Student: How does a binder grip a site that mixes acidic side chains, glycine backbone and scattered hydrophobic groups? The target is a Knr4/Smi1-like domain-containing protein from Acinetobacter.

Target: MPYQNLNIMYDFGPIDVEVIENFEQDKKINFPLSYKNLMTCHNGVQFIENSFEYSDSNNEIGESSIGFCCFGKELGGDHIENCQDQDIYGQDRIVIFGLNGCGDYIGFDYRSDVNNPKVVLMYHDQYIKDQHGQPKLKLVEVSDSFDNFLSLLR

Starting binder: SKREQLRAEVDTIYREAREAGYTLDEIVDLVFERAKNRPEFREVYGPALAELSDDRVYRVVRQAVFEAAKRARR

Folding the sequences together gives this model.
């Protein structure tokens, strides 16, 4: 299990995988298997190791963190359905699965591969323009895969 | 950076409130109220936060306080 070396601070416990599969059908995406396995057992998990470094757009070391969104209607959870703020971040084919304490989005980037998403960070306060001149939040790649993203957590 | 300044501000609030005997939940409420009413907080979070419901803003603040608590454990 790719997360076996991570320590869980809290979670909402197990959930029926059908809840996750319904979300996948709704968004027409396939989550990474390790993400589904993690969330099935540890819905809305908060790891003690929640910080990660990444290469920002200036090739400098950035640091961020993640709290995972949860499935279902868990009291006190950050519901994943409510995190899909497409009208705010403006990026197509990105599915949010986490947030940090600054309000930035951590998401699965399906733009290149509907089955093997990259992990990206979208800055809540930095905008770029798309090829049609429409504003969207600036994003940077954090990792090539969810499994590699988990290996960054410390 | 503005992000580092925000983190430092939350860390300061966290430490001072813990010394004063506030529970974690009380600290979340304190930071949430400051976040709602401070122009510099809205500038750092930008239009994205301004468009979110109070419930969603509360959850972002809750995450920020949990991250501060983790940093304080060291």
């Amino acid at each position: 299990m790719p997360y076996q070396n991570l320590n869980i601070m809290y979670d909402f416990g197990p959930i029926d995988v059908e809840v996750i599969e319904n979300f996948e059908q709704d968004k027409k995406i396939n989550f990474p298997l390790s993400y589904k396995n993690l969330m099935t057992c540890h819905n809305g998990v908060q790891f003690i190791e929640n910080s990660f470094e990444y290469s920002d757009s200036n090739n400098e070391i950035g640091e961020s963190s993640i709290g995972f969104c949860c499935f279902g209607k868990e009291l006190g959870g950050d519901h994943i359905e409510n995190c899909q703020d497409q009208d705010i971040y403006g990026q197509d084919r990105i599915v949010i699965f986490g947030l940090n304490g600054c309000g930035d989005y951590i998401g699965f980037d399906y733009r290149s591969d509907v089955n093997n998403p990259k992990v990206v960070l979208m800055y809540h306060d930095q905008y770029i323009k798309d090829q049609h001149g429409q504003p969207k939040l600036k994003l940077v790649e954090v990792s090539d895969s969810f499994d590699n993203f988990l290996s960054l957590l410390r | 950076s503005k992000r580092e300044q925000l983190r430092a501000e939350v860390d300061t609030i966290y430490r001072e409130a813990r010394e004063a005997g506030y529970t974690l939940d009380e600290i979340v409420d304190l930071v949430f109220e400051r976040a709602k009413n401070r122009p510099e907080f809205r500038e750092v979070y930008g239009p994205a936060l301004a468009e979110l419901s109070d419930d969603r803003v509360y959850r972002v603040v809750r995450q920020a306080v949990f991250e501060a608590a983790k940093r304080a454990r060291r």

Tutor: It has to replace the water around polar groups while fitting the nonpolar ones. Every structure and effect on binding here is computed, not measured.

Student: What comes of changing binder Arg62 to Trp and Ala64 to Phe?

Tutor: The variant ranks worse than its parent, the best design so far. Neither has a reliable placement on the target, so contacts cannot explain these helix 4 changes.

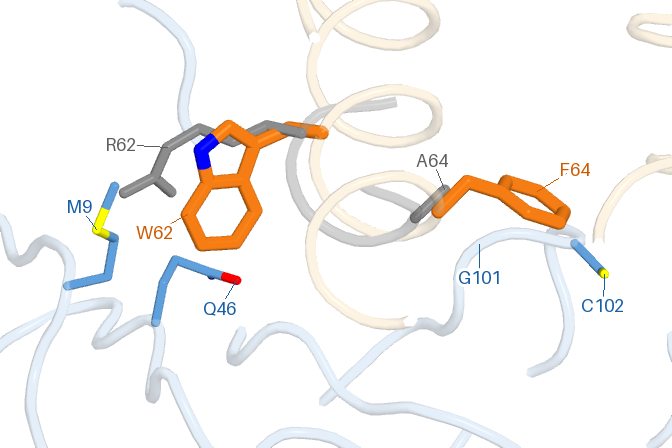
Arg62 to Trp and Ala64 to Phe near target Met9 and Gly101, parent overlaid on the variant's pose, with old side chains gray, new ones orange and target residues blue. Only one of the repeated predictions is pictured each time, with dashes for its possible hydrogen bonds; the text goes by what most predictions agree on, which may be fewer bonds.

Student: And Phe66 to Leu with Glu67 to Asp?

Tutor: The modelled interface improves greatly, making this the parent. Helix 4 now docks: Leu66 rests against target Met9 and Gln46, and Asp67 hydrogen-bonds to target Asn50 and Ser65. Smaller side chains may fit better, though neither change is isolated.

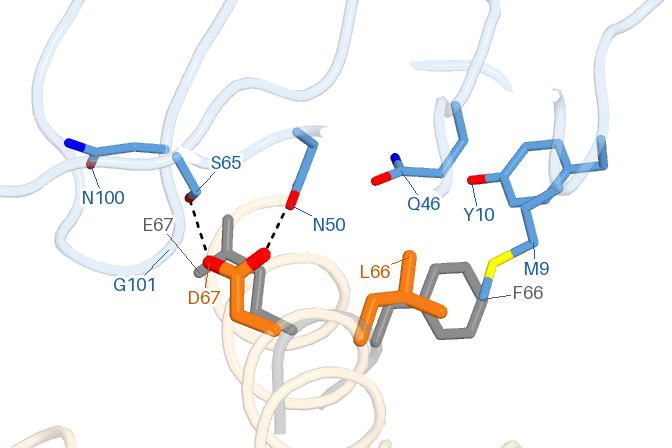
Phe66 to Leu and Glu67 to Asp beside target Met9, Gln46, Asn50 and Ser65.

Student: What about Arg3 to Leu and Glu51 to Met?

Tutor: That ranks far worse, and docking becomes uncertain. Arg3 in helix 1 had salt bridges to target Asp104 and Asp125, which leucine cannot make, while Glu51 in helix 3 touched target Ile88. Either change could be responsible.

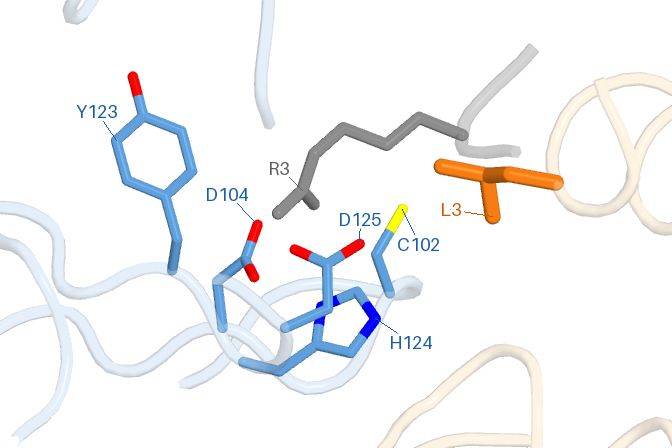
Arg3 to Leu near target Asp104 and Asp125.

Student: Leu6 to Asn with Arg62 to Phe?

Tutor: The pair is computed to be strongly unfavorable, with no dependable pose. In the parent, Leu6 in helix 1 lies against target Cys102 and Arg62 hydrogen-bonds to target Tyr10. Asparagine is less hydrophobic, and the phenylalanine side chain cannot supply that bond.

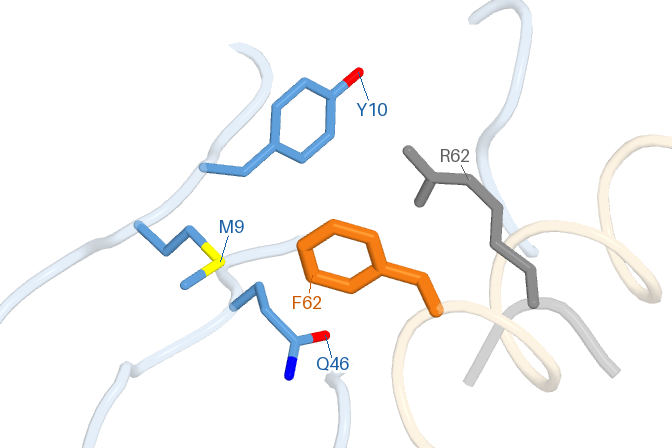
Arg62 to Phe near target Met9, Tyr10 and Gln46.

Student: How about Arg7 to Met and Ala48 to Ile?

Tutor: The modelled interface deteriorates sharply, losing its defined placement. Arg7 hydrogen-bonded to the target's Glu63 backbone, and Ala48 in helix 3 touched its His124. A lost donor or added bulk might explain it.

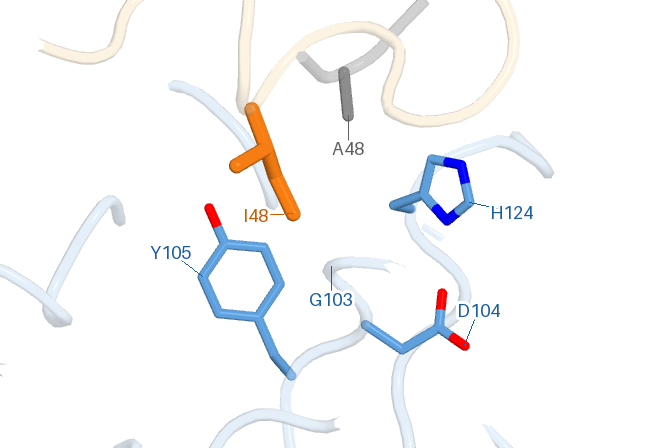
Ala48 to Ile near target Tyr105 and His124.

Student: Glu51 to Ser together with Gln63 to Ala?

Tutor: This is expected to reduce affinity. Ser51 loses target Ile88, while Ala63 in helix 4 gives up a hydrogen bond to target Gln46 and only grazes Asn100 and Gly101. The binder also shifts, trading other contacts, which blurs the cause.

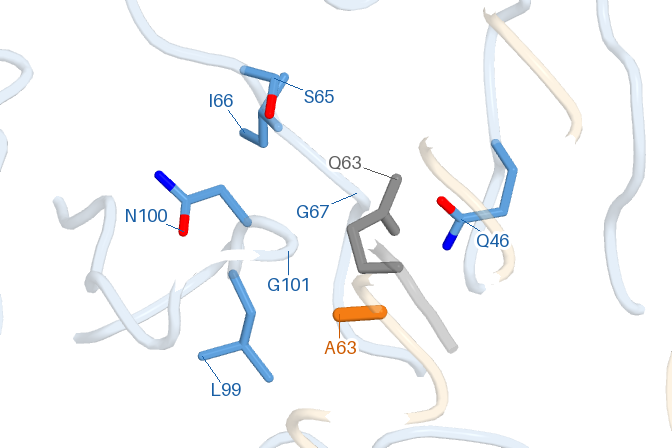
Gln63 to Ala near target Gln46, Asn100 and Gly101.

Student: What do Arg56 to Gln and Arg59 to Gln do?

Tutor: The variant ranks far worse and has no convincing pose. From helix 4, Arg56 paired with target Asp78 and Asp85, while Arg59 met Asp78 and the Gly76 backbone. Removing both positive charges probably suits this acidic patch poorly.

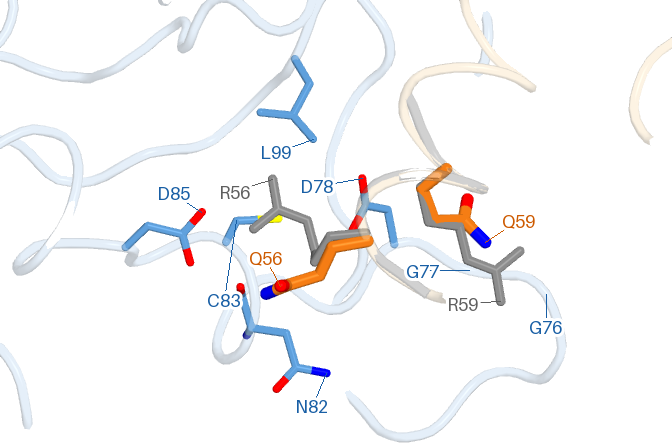
Arg56 to Gln and Arg59 to Gln, overlaid on the parent's pose, near target Gly76, Asp78 and Asp85.

Student: And Val60 to Leu with Lys70 to Arg?

Tutor: They are expected to reduce affinity greatly, and the placement becomes unreliable. Val60 sat against target Gly103; Lys70 lay along target Met9, Ile48 and Asn50, hydrogen-bonding to Gln46 and the Phe47 backbone. Both helix 4 changes conserve chemistry, so shape may be the problem.

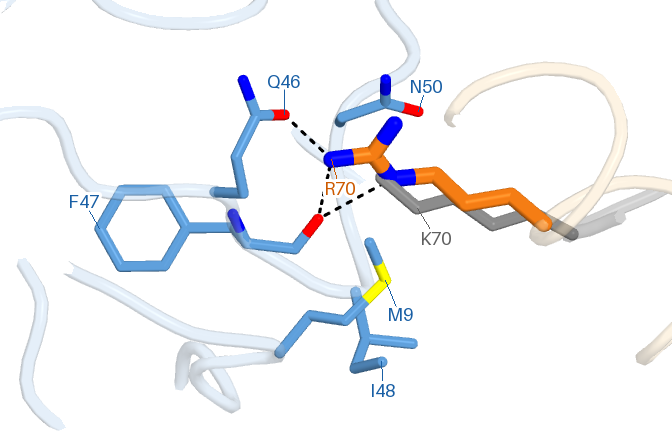
Lys70 to Arg near target Gln46, Phe47 and Ile48.

Student: What about Glu19 to Asp and Lys70 to Ala?

Tutor: That ranks better and becomes the parent. Ala70 keeps target Met9 and Ile48 without lysine's hydrogen bonds, and binder Arg62 gains a salt bridge to target Asp78. Residue 19 in helix 1 makes no lasting contact either way, so Ala70 is the likelier, though unproven, cause.

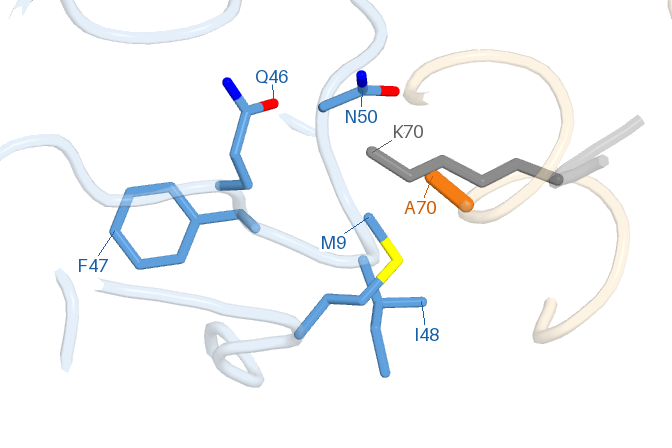
Lys70 to Ala near target Met9 and Ile48.

Student: Arg59 to Ile with Ala70 to Lys?

Tutor: The modelled interface deteriorates greatly. Ile59 loses arginine's salt bridge to target Asp85 and its bond to the Asn82 backbone. Lys70 now reaches target Ser51 and Arg154 instead of Met9 and Ile48. Both losses may matter.

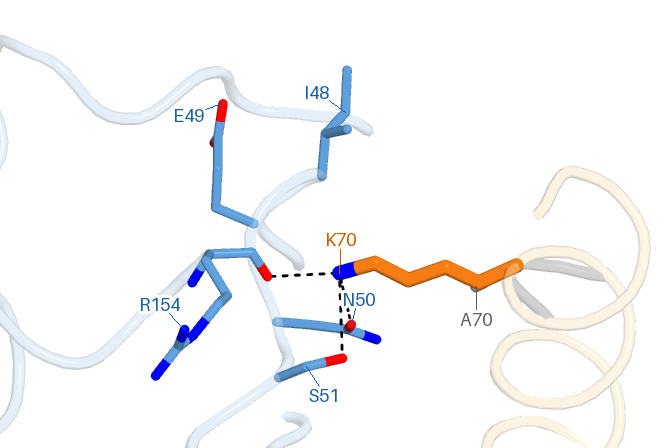
Ala70 to Lys near target Ile48, Ser51 and Arg154, with the parent overlaid on the variant's pose.

Student: How do Arg3 to Leu and Arg73 to Leu fare?

Tutor: Predicted affinity is about unchanged. Leu73 in helix 4 covers target Met9 and Ile48 as arginine did. Leu3 loses the salt bridges to target Asp104 and Asp125, so these look dispensable in this setting. The parent stays.

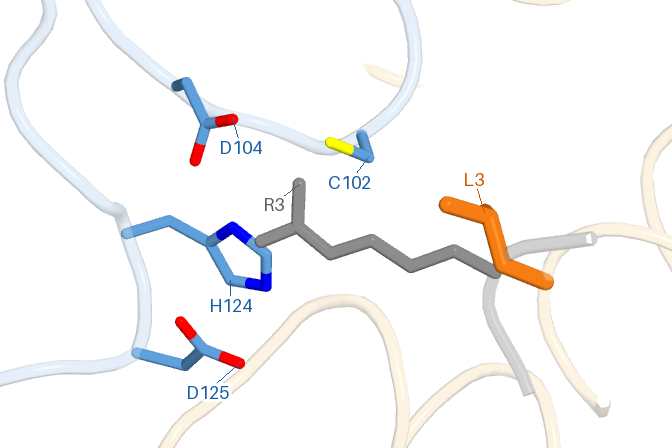
Arg3 to Leu near target Cys102, Asp104 and Asp125.

Student: And Arg3 to Lys with Arg74 to Ile?

Tutor: This is computed to be unfavorable. Lys3 retains only target Asp125. Ile74, at the binder's tail, still touches target Ile48 but loses hydrogen bonds to its backbone and to Asn50. Since this parent tolerates Leu3, suspicion falls on position 74.

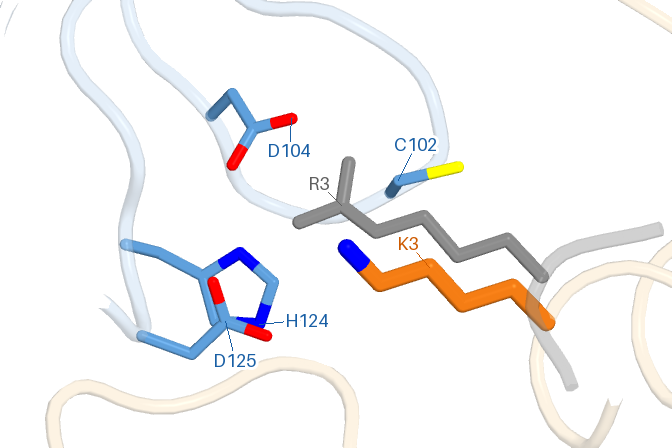
Arg3 to Lys near target Asp104 and Asp125.

Student: Tyr45 to Trp and Ala69 to Met?

Tutor: They are expected to enhance affinity, and both carry forward. In helix 3, Tyr45 bonded through its backbone to target His124; Trp45 hydrogen-bonds to the target's Gly101 backbone and leans on Cys102. Binder Pro47 gains target His124 and Asp125. Met69 in helix 4 touches target Met9 as alanine did. Either larger side chain may fill space better.

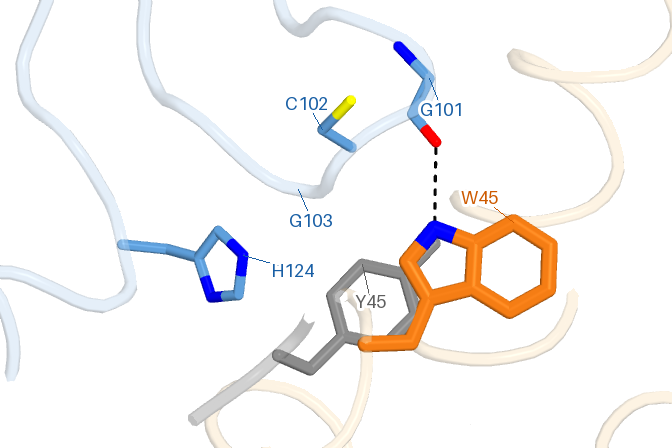
Tyr45 to Trp near target Gly101, Cys102 and His124.

Student: What about Leu49 to Phe with Val60 to Ile?

Tutor: The modelled interface improves, giving a new parent. Residue 49 in helix 3 has no persistent target contact before or after, and Ile60 meets target Gly103 as valine did. Isoleucine keeps valine's branching near the backbone, unlike leucine, which may matter, but the contacts do not explain the gain.

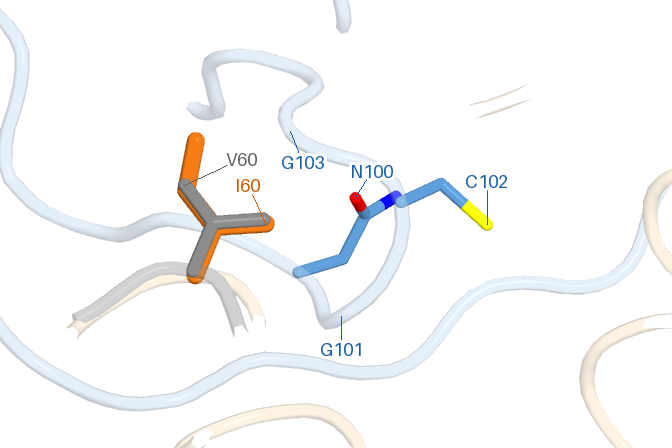
Val60 to Ile near target Cys102 and Gly103.

Student: Arg18 to Ala and Arg56 to Trp?

Tutor: The variant ranks worse. Residue 18 in helix 1 stays out of steady contact. Trp56 swaps the salt bridge with target Asp85 for a hydrogen bond and loses the Asn82 backbone, suggesting that charge matters here.

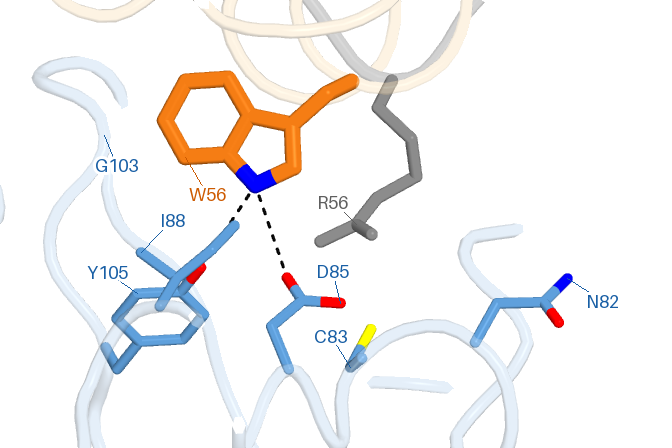
Arg56 to Trp near target Asn82 and Asp85.

Student: How about Arg59 to Phe with Arg73 to Glu?

Tutor: The pair is computed to be roughly neutral and is not kept. Phe59 lies on target Gly76, Gly77 and Asp78 without arginine's backbone bonds, while binder Arg56 gains a salt bridge to that aspartate, perhaps compensating. Glu73 keeps target Ile48 but loses Met9.

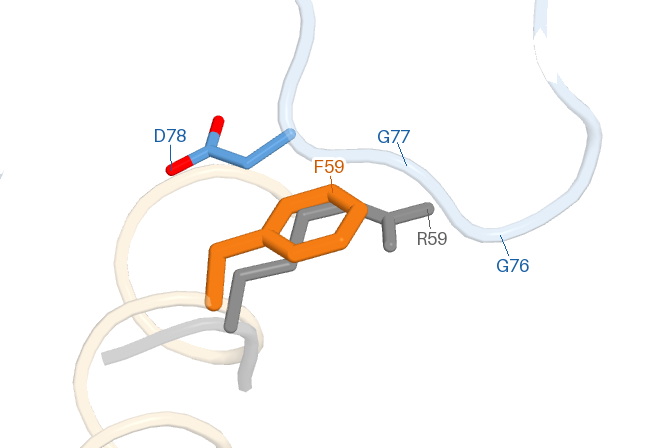
Arg59 to Phe near target Gly76, Gly77 and Asp78.

Student: And Arg62 to Phe with Asp67 to Glu?

Tutor: It ranks about level, so the parent remains. Arg62 only brushed target Gly76, and Phe62 has no stable contact. Glu67 keeps hydrogen bonds to target Ser65 and Gly101, losing Asn50 but touching Asn100. Either acid seems acceptable, hinting that Leu66 drove the earlier large gain.

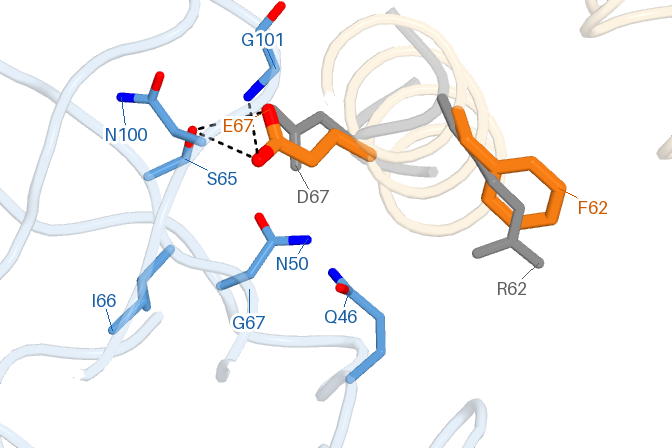
Arg62 to Phe and Asp67 to Glu with target Asn50, Ser65, Asn100 and Gly101.

Student: Which design comes out best?

Tutor: The one carrying Asp19, Trp45, Phe49, Ile60, Leu66, Asp67, Met69 and Ala70. It ranks far better than the start, with a confidently predicted interface.

Its sequence: SKREQLRAEVDTIYREARDAGYTLDEIVDLVFERAKNRPEFREVWGPAFAELSDDRVYRIVRQAVLDAMARARR

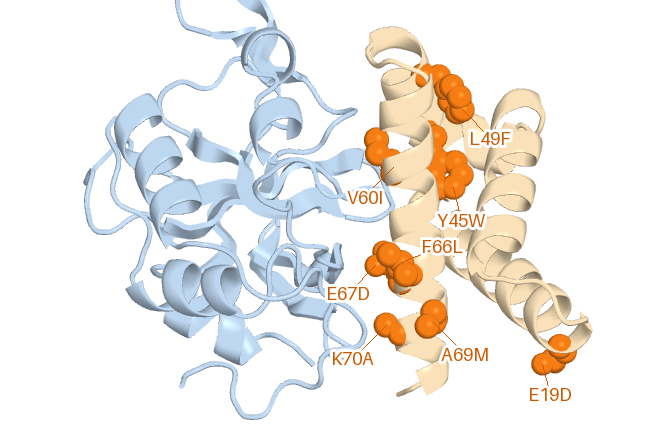
The final complex, target pale blue and binder pale orange, with side chains that differ from the start as orange spheres.

Student: So what does this target want from a binder?

Tutor: The predictions favor an interface carried by binder helix 4: nonpolar Leu66, Met69 and a small Ala70 around target Met9, Ile60 against target Gly103, Gln63 bonding to target Gln46, an acid at 67 near target Ser65, and a positive Arg56 facing target Asp85. Binder Trp45 and Arg74 add hydrogen bonds to target backbone, while positions 3, 59, 62 and 73 tolerate some substitutions, depending on context.

They argue against removing the charge at binder position 56, long basic side chains at 70, and losing the hydrogen bonds at 63 or 74. Because the changes come in pairs, each preference remains an inference.